# A nanobody against a DUF4258 domain-containing protein from Cyanophyceae

Target sequence, possibly one domain of the protein: MEFEFSHHALEESKKRGIPLELVEAVLANPQQVFKQNEAITVYQSQVTFDNGKKYLIRIFMNTMVDPKKIVTLYRTSQIKRYWRVE

Starting nanobody: QWQLVESGGGLVQAGGSLRLSCTASGFLVDDYTMGWYRQTAGNEREWVAFILTGGSRLYADSVKGRFTISRDNAKNTVYLQMNSLKPEDTAVYYCAAQREGRRSKSWGQGTPVTVSS

Modelled complex:
Amino acid sequence: MEFEFSHHALEESKKRGIPLELVEAVLANPQQVFKQNEAITVYQSQVTFDNGKKYLIRIFMNTMVDPKKIVTLYRTSQIKRYWRVE
Amino acid sequence: QWQLVESGGGLVQAGGSLRLSCTASGFLVDDYTMGWYRQTAGNEREWVAFILTGGSRLYADSVKGRFTISRDNAKNTVYLQMNSLKPEDTAVYYCAAQREGRRSKSWGQGTPVTVSS
């Protein structure tokens, strides 16, 4: 998938300890994909970090531009809050 | 020239273990994010594990608790210890190197793993 980081998303990735390599891995094979609105698609996957803790990696992509642009991203331990069960 | 060479794949029964090796030449594994990916026929390569330049390790949920990535800088080699293997783990396993913050990857040739039930 061709994509770019927005300036904000790049800063958030560094600040939150979400390496680019992990972002690419999630985008290539996401566990869940759904639209938040007409412009933004969410790609998310559960990942186990070195501390043994599982986080949900959530990536918000503007798919209406070319190349697609990651608007923001974060990781969260609140997996049940955001995990789609359907 | 840059090369990654995987080894250690093979046929193993479910519940068994294998250790994959990835030896680099032309660069130091300590300077790169090193990763393991796997691919089944007709599918895209699936990420399995990373070991970052700082030594932190990340695992896909599907292998949590069963697989361990490690690095031996003296041998310029990265390992994937695979325990409690399942038939679903059957795939060609690829080693990849990616410089921190860059998107291009160098790939090995792959080493096939077959887990029989």
């Amino acid at each position: 998938m061709e994509f770019e980081f927005s300036h904000h998303a790049l800063e958030e990735s560094k600040k939150r300890g979400i390496p680019l390599e992990l972002v690419e891995a999630v985008l290539a094979n996401p566990q869940q994909v759904f639209k938040q609105n007409e412009a933004i698609t969410v790609y998310q996957s559960q990942v186990t970090f070195d501390n043994g803790k599982k986080y949900l990696i959530r990536i918000f992509m503007n798919t209406m531009v070319d190349p697609k642009k990651i608007v923001t991203l974060y990781r969260t331990s609140q997996i049940k809050r955001y995990w789609r069960v359907e | 020239q840059w090369q990654l060479v995987e080894s250690g794949g093979g046929l193993v029964q479910a519940g068994g273990s294998l250790r994959l090796s990835c030896t680099a030449s032309g660069f130091l594994v300590d300077d790169y994010t090193m990763g393991w990916y796997r691919q089944t026929a007709g599918n895209e390569r699936e990420w399995v594990a990373f070991i970052l330049t700082g030594g932190s390790r990340l695992y896909a949920d599907s292998v949590k608790g069963r697989f361990t990535i490690s690095r031996d800088n003296a041998k310029n080699t990265v390992y994937l210890q695979m325990n409690s293997l399942k038939p679903e783990d059957t795939a060609v396993y690829y080693c990849a190197a990616q410089r921190e913050g860059r998107r291009s990857k160098s790939w090995g040739q792959g080493t096939p793993v077959t887990v029989s039930s």

The site has two parts. A helical patch around target Glu21, Leu22, Glu24 and Ala25, with Pro19 just before it, meets all three of the nanobody's CDR loops and framework Trp47. Beside it, the target strand from Gln46 to Phe49 and the following loop residue Asp50 meet CDR2 and nearby framework. Numbering is sequential along each chain and follows no antibody scheme.

All structures and binding effects described here are computed predictions, not measurements. Each mutant is made from and compared with the reference, the best design up to that point.

## 1. Positions 57 and 105

Histidine in place of both Arg57 and Lys105 of the binder ranks worse. In the reference, Arg57 hydrogen-bonds to target Asp50 through its backbone, and Lys105 forms a salt bridge with target Glu24. The mutant cannot be placed reliably. Histidine, shorter and mostly neutral, probably suits these acidic partners less well, though neither mutation is tested alone.

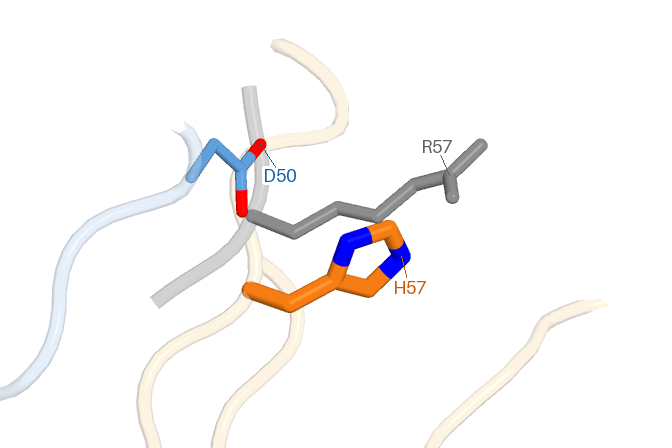
Histidine in place of binder Arg57 near target Asp50, with the old side chain gray, the new one orange and the target blue. Throughout, dashed lines are the polar contacts of just the one model drawn; the discussion ignores those that don't recur across predictions.

## 2. Position 53

Serine in place of binder Thr53 is predicted to be harmless but brings no gain, so the reference stands. Neither residue keeps contact with the target from this CDR2 position. Elsewhere, binder Lys64 comes close to the like-charged target Lys54.

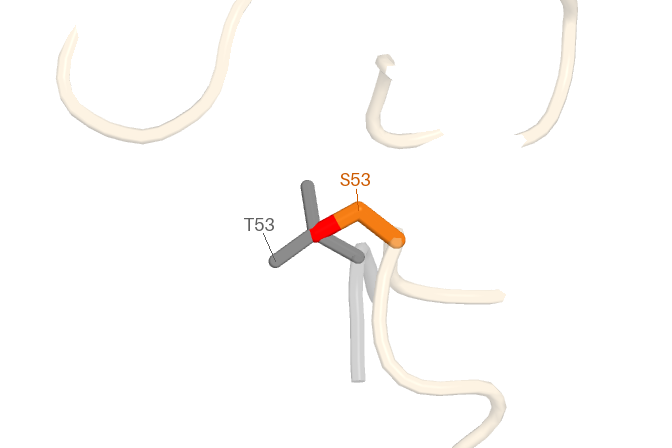
Serine in place of binder Thr53, with no target residue near enough to show.

## 3. Position 56

Glutamine in place of binder Ser56 ranks far better, and this mutant becomes the reference. Serine only grazes target Asp50, whereas glutamine lies against target Phe49. Its greater reach plausibly extends the surface that CDR2 covers. The gain comes even though binder Lys64 again approaches target Lys54.

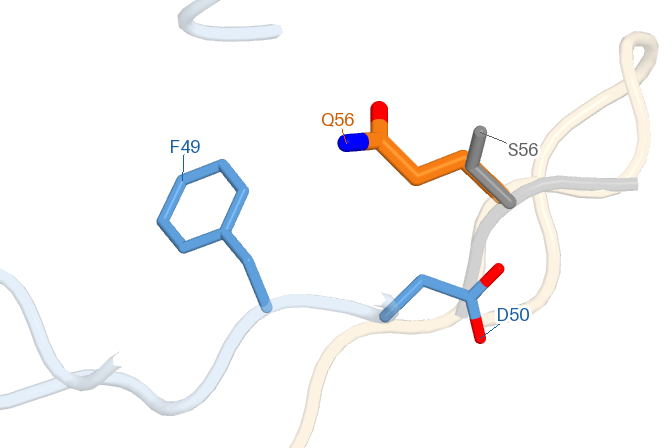
Glutamine in place of binder Ser56, with target Phe49 and Asp50.

## 4. Position 98

Asparagine in place of binder Gln98 is computed to be strongly unfavorable. The CDR3 glutamine rests on target Glu21 and hydrogen-bonds to target Glu24. Asparagine keeps the first contact but loses the hydrogen bond, probably because it is one methylene shorter. Binder Arg103 also stops packing against Glu24.

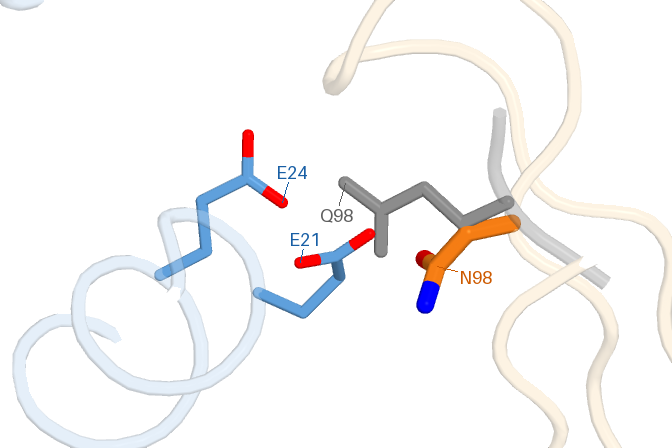
Asparagine in place of binder Gln98, with target Glu21 and Glu24.

## 5. Position 52

With asparagine in place of binder Leu52, the design ranks far worse. Leucine covers target Pro19, and the mutant has no dependable bound structure. The two side chains are of similar size, which suggests that the proline ring needs a nonpolar partner.

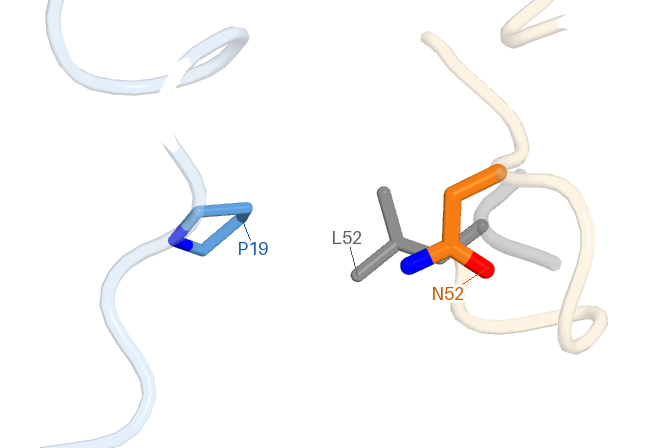
Asparagine in place of binder Leu52, beside target Pro19.

## 6. Positions 58 and 59

Glutamine in place of binder Leu58, with leucine in place of Tyr59, is predicted to be very harmful. Leu58 spans both parts of the site, touching target Leu22 and Phe49, while Tyr59 shares a backbone hydrogen bond with target Thr48. The mutant's position is uncertain. A polar amide between hydrophobic residues is a plausible cause, but the loss of tyrosine may also contribute.

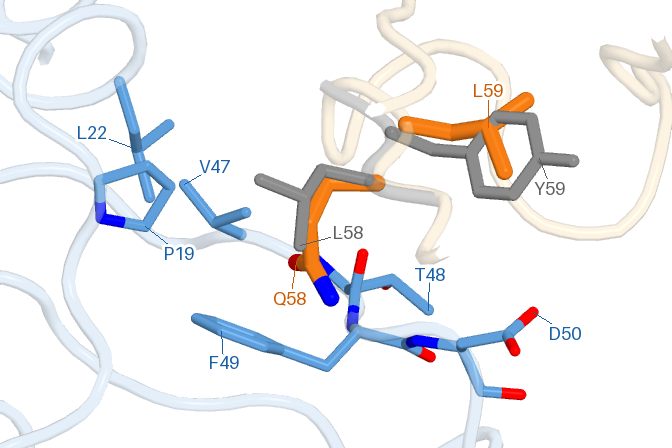
Glutamine and leucine in place of binder Leu58 and Tyr59, overlaid on the reference pose near target Leu22, Thr48 and Phe49.

## 7. Position 103

Glutamine in place of binder Arg103 ranks far worse. This CDR3 arginine lies against target Phe3 and Glu24, hydrogen-bonding to the backbone of the first and forming a salt bridge with the second. Glutamine retains only the packing against Glu24, so both length and charge seem to matter.

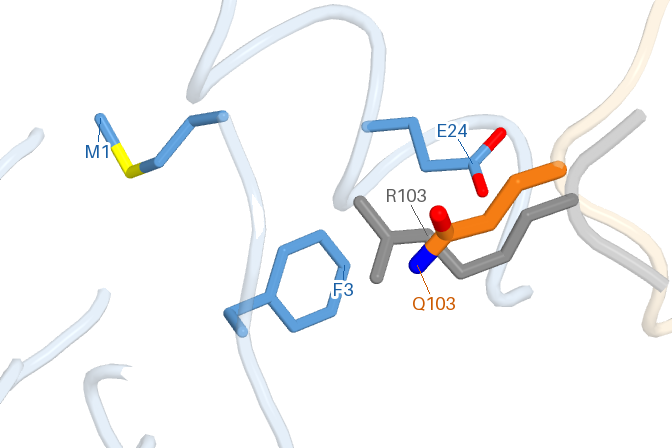
Glutamine in place of binder Arg103, with target Met1, Phe3 and Glu24.

## 8. Positions 33 and 50

Phenylalanine in place of binder Thr33 and aspartate in place of Phe50 are together computed to be highly unfavorable. Thr33 in CDR1 touches and hydrogen-bonds to target Glu21, and Phe50 covers target Glu21 and Ala25. No trustworthy complex emerges for the mutant. Replacing a hydroxyl with a bulky ring could be responsible, as could putting an acid beside Glu21.

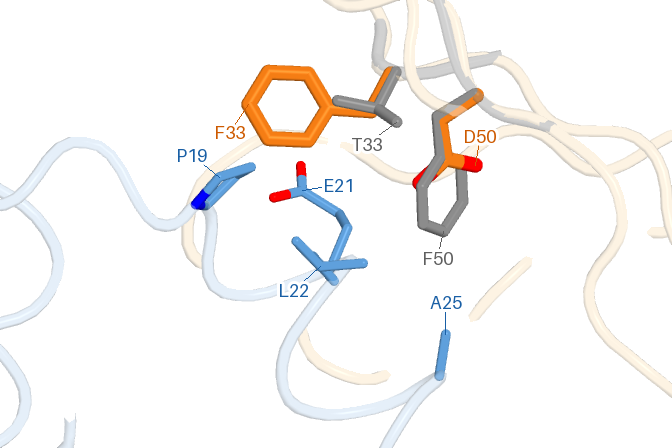
Phenylalanine and aspartate in place of binder Thr33 and Phe50, overlaid on the reference pose near target Pro19, Glu21, Leu22 and Ala25.

## 9. Position 56

Phenylalanine in place of binder Gln56 ranks far worse. Glutamine contacts target Phe49, whereas the mutant finds no well-defined orientation. An aromatic neighbor evidently does not guarantee a useful ring pairing, and the new side chain may be too bulky or rigid.

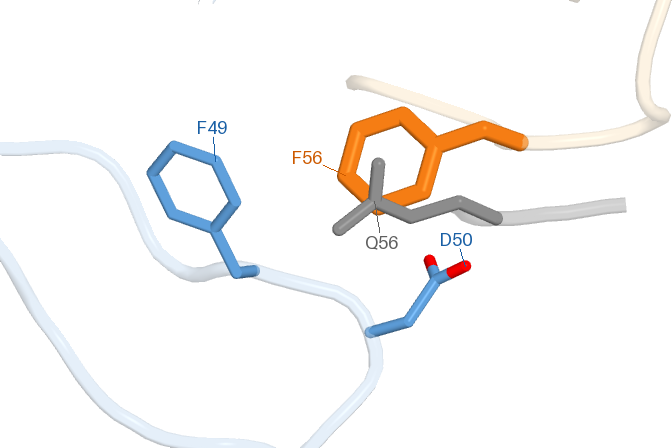
Phenylalanine in place of binder Gln56, with target Phe49 and Asp50.

## 10. Position 50

Valine in place of binder Phe50 is predicted to be severely harmful. The complex is no longer modelled with confidence. Valine is hydrophobic too, but probably too short to cover target Glu21 and Ala25 as the ring does.

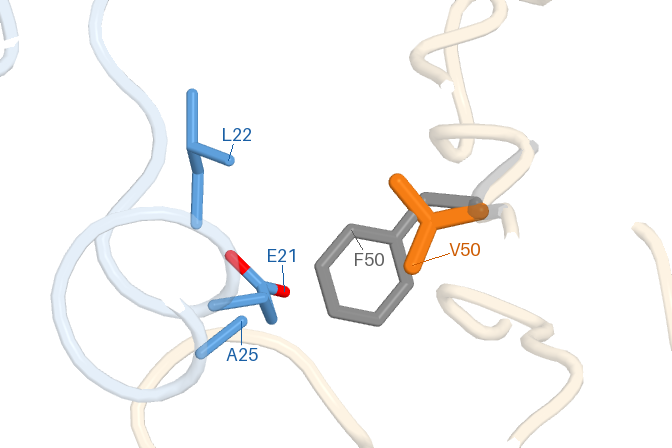
Valine in place of binder Phe50, overlaid on the reference pose near target Glu21, Leu22 and Ala25.

## 11. Positions 50 and 58

Combining valine in place of binder Phe50 with lysine in place of Leu58 ranks far worse. Again the placement is unreliable. Lysine would bring a charge to target Leu22 and Phe49, but valine alone is already very unfavorable, so the lysine's share is unknown.

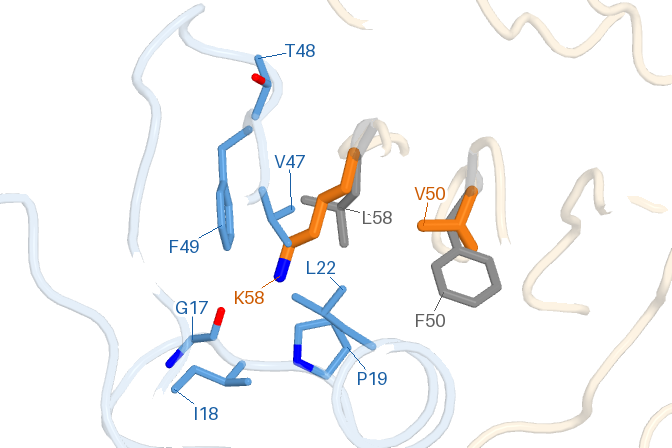
Valine and lysine in place of binder Phe50 and Leu58, overlaid on the reference pose near target Pro19, Leu22 and Phe49.

## 12. Position 103

Asparagine in place of binder Arg103 is computed to be very unfavorable. The mutant's contacts cannot be assigned. Like glutamine in mutant 7, this neutral amide cannot form a salt bridge with target Glu24, and it is probably too short to reach target Phe3.

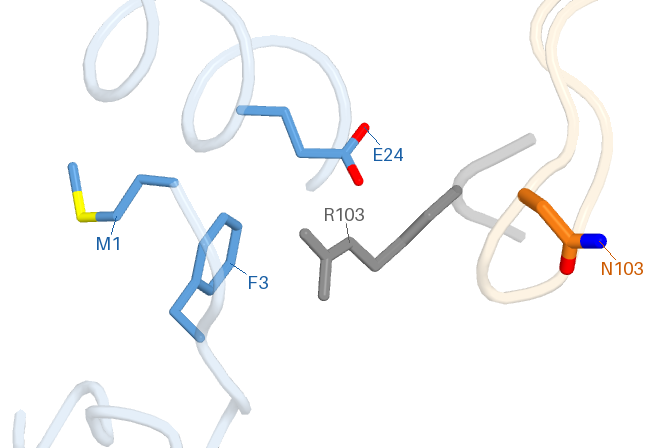
Asparagine in place of binder Arg103, overlaid on the reference pose near target Met1, Phe3 and Glu24.

## 13. Positions 57 and 58

Proline in place of both Arg57 and Leu58 of the binder ranks far worse. In the current reference, Arg57 engages target Asp50 by a backbone hydrogen bond, packing and a salt bridge, and Leu58 touches target Leu22 and Phe49. The mutant yields no credible arrangement. Proline lacks a backbone NH and restricts the chain, so it likely disturbs the strand pairing as well as the side-chain contacts.

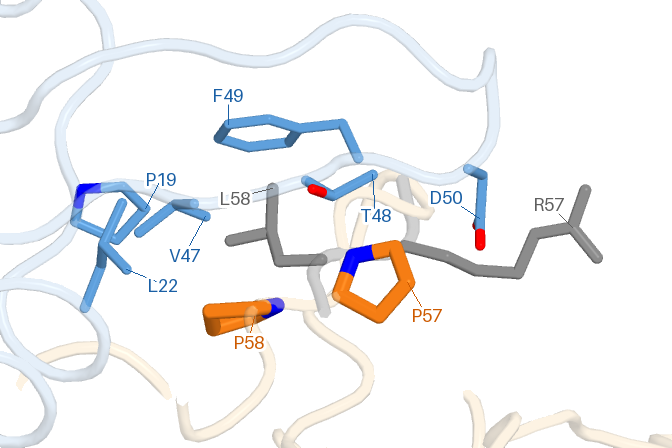
Prolines in place of binder Arg57 and Leu58, near target Leu22, Thr48, Phe49 and Asp50.

## 14. Positions 30 and 53

Serine in place of both Asp30 and Thr53 of the binder is predicted to be helpful, and both mutations join Gln56 in the reference. Neither position holds a lasting target contact before or after, so contacts do not explain the gain. Ser53 alone is neutral in mutant 2, which hints at position 30, although that mutant lacks Gln56.

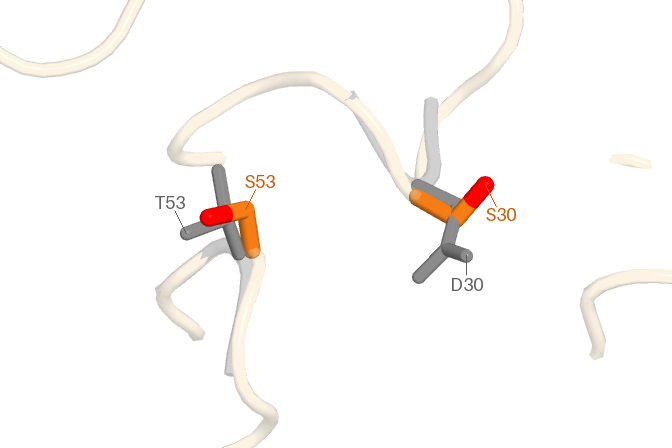
Serines in place of binder Asp30 and Thr53, with no target residue near enough to show.

## 15. Positions 54 and 100

With serine in place of both Gly54 and Glu100, the binder ranks better and becomes the reference. Position 54 still has no stable target contact, and position 100 only brushes target Glu21 in either form. Removing a negative charge near this acidic patch may ease repulsion, but the two mutations cannot be credited separately.

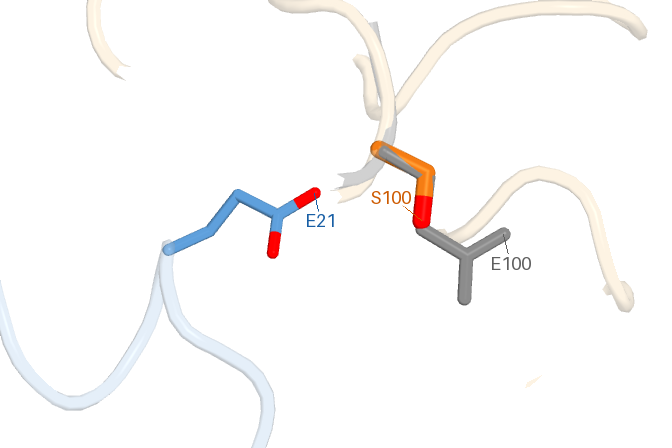
Serine in place of binder Glu100, beside target Glu21.

## 16. Positions 58 and 59

Phenylalanine in place of both Leu58 and Tyr59 of the binder is computed to be about neutral, and the reference is kept. Phe58 retains target Leu22 and Phe49 and adds Pro19 and Val47, while Phe59 preserves the backbone bond to target Thr48. Wider contact does not necessarily improve a design.

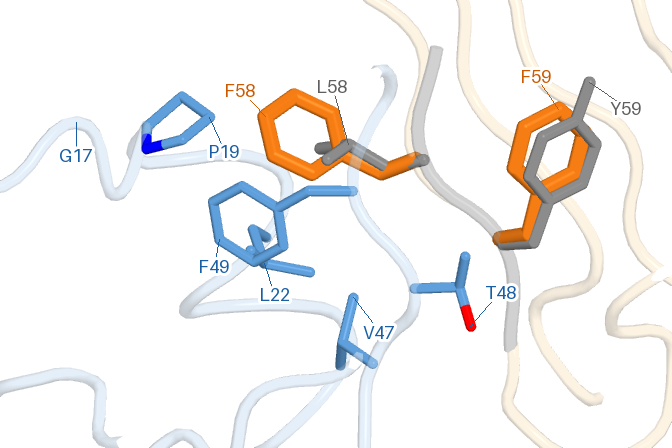
Phenylalanines in place of binder Leu58 and Tyr59, near target Pro19, Leu22, Val47, Thr48 and Phe49.

## What the target wants

The best design is mutant 15, which carries Ser30, Ser53, Ser54, Gln56 and Ser100. It ranks far better than the start, and its interface is predicted with moderate confidence.

Final nanobody: QWQLVESGGGLVQAGGSLRLSCTASGFLVSDYTMGWYRQTAGNEREWVAFILSSGQRLYADSVKGRFTISRDNAKNTVYLQMNSLKPEDTAVYYCAAQRSGRRSKSWGQGTPVTVSS

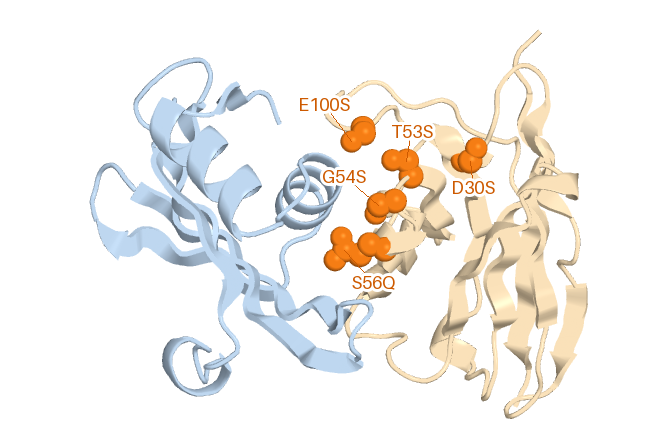
The final complex, with the target pale blue, the binder pale orange and side chains that differ from the start as orange spheres.

The predictions favor a hydrophobic center on the binder: a large ring at 50, leucine at 52, and leucine or phenylalanine at 58. Binder residues 57 and 59 should keep their backbone bonds to target Asp50 and Thr48. Glutamine ranks best of the residues tried at 56, although its contact with target Phe49 is not a steady feature of the final model.

Around target Glu21 and Glu24, the favored binder offers hydrogen-bond donors and long positive side chains. The evidence is clearest for Gln98 and Arg103, since Thr33 and Lys105 change only in double mutants. Framework Trp47, Asp61 and Lys64 also make contacts but are untested.

The predictions disfavor shorter side chains at binder positions 50, 98 and 103, a polar amide at 52 and phenylalanine at 56. Less directly, they argue against polar residues at 58, prolines in the paired strand and acids facing the target's glutamates.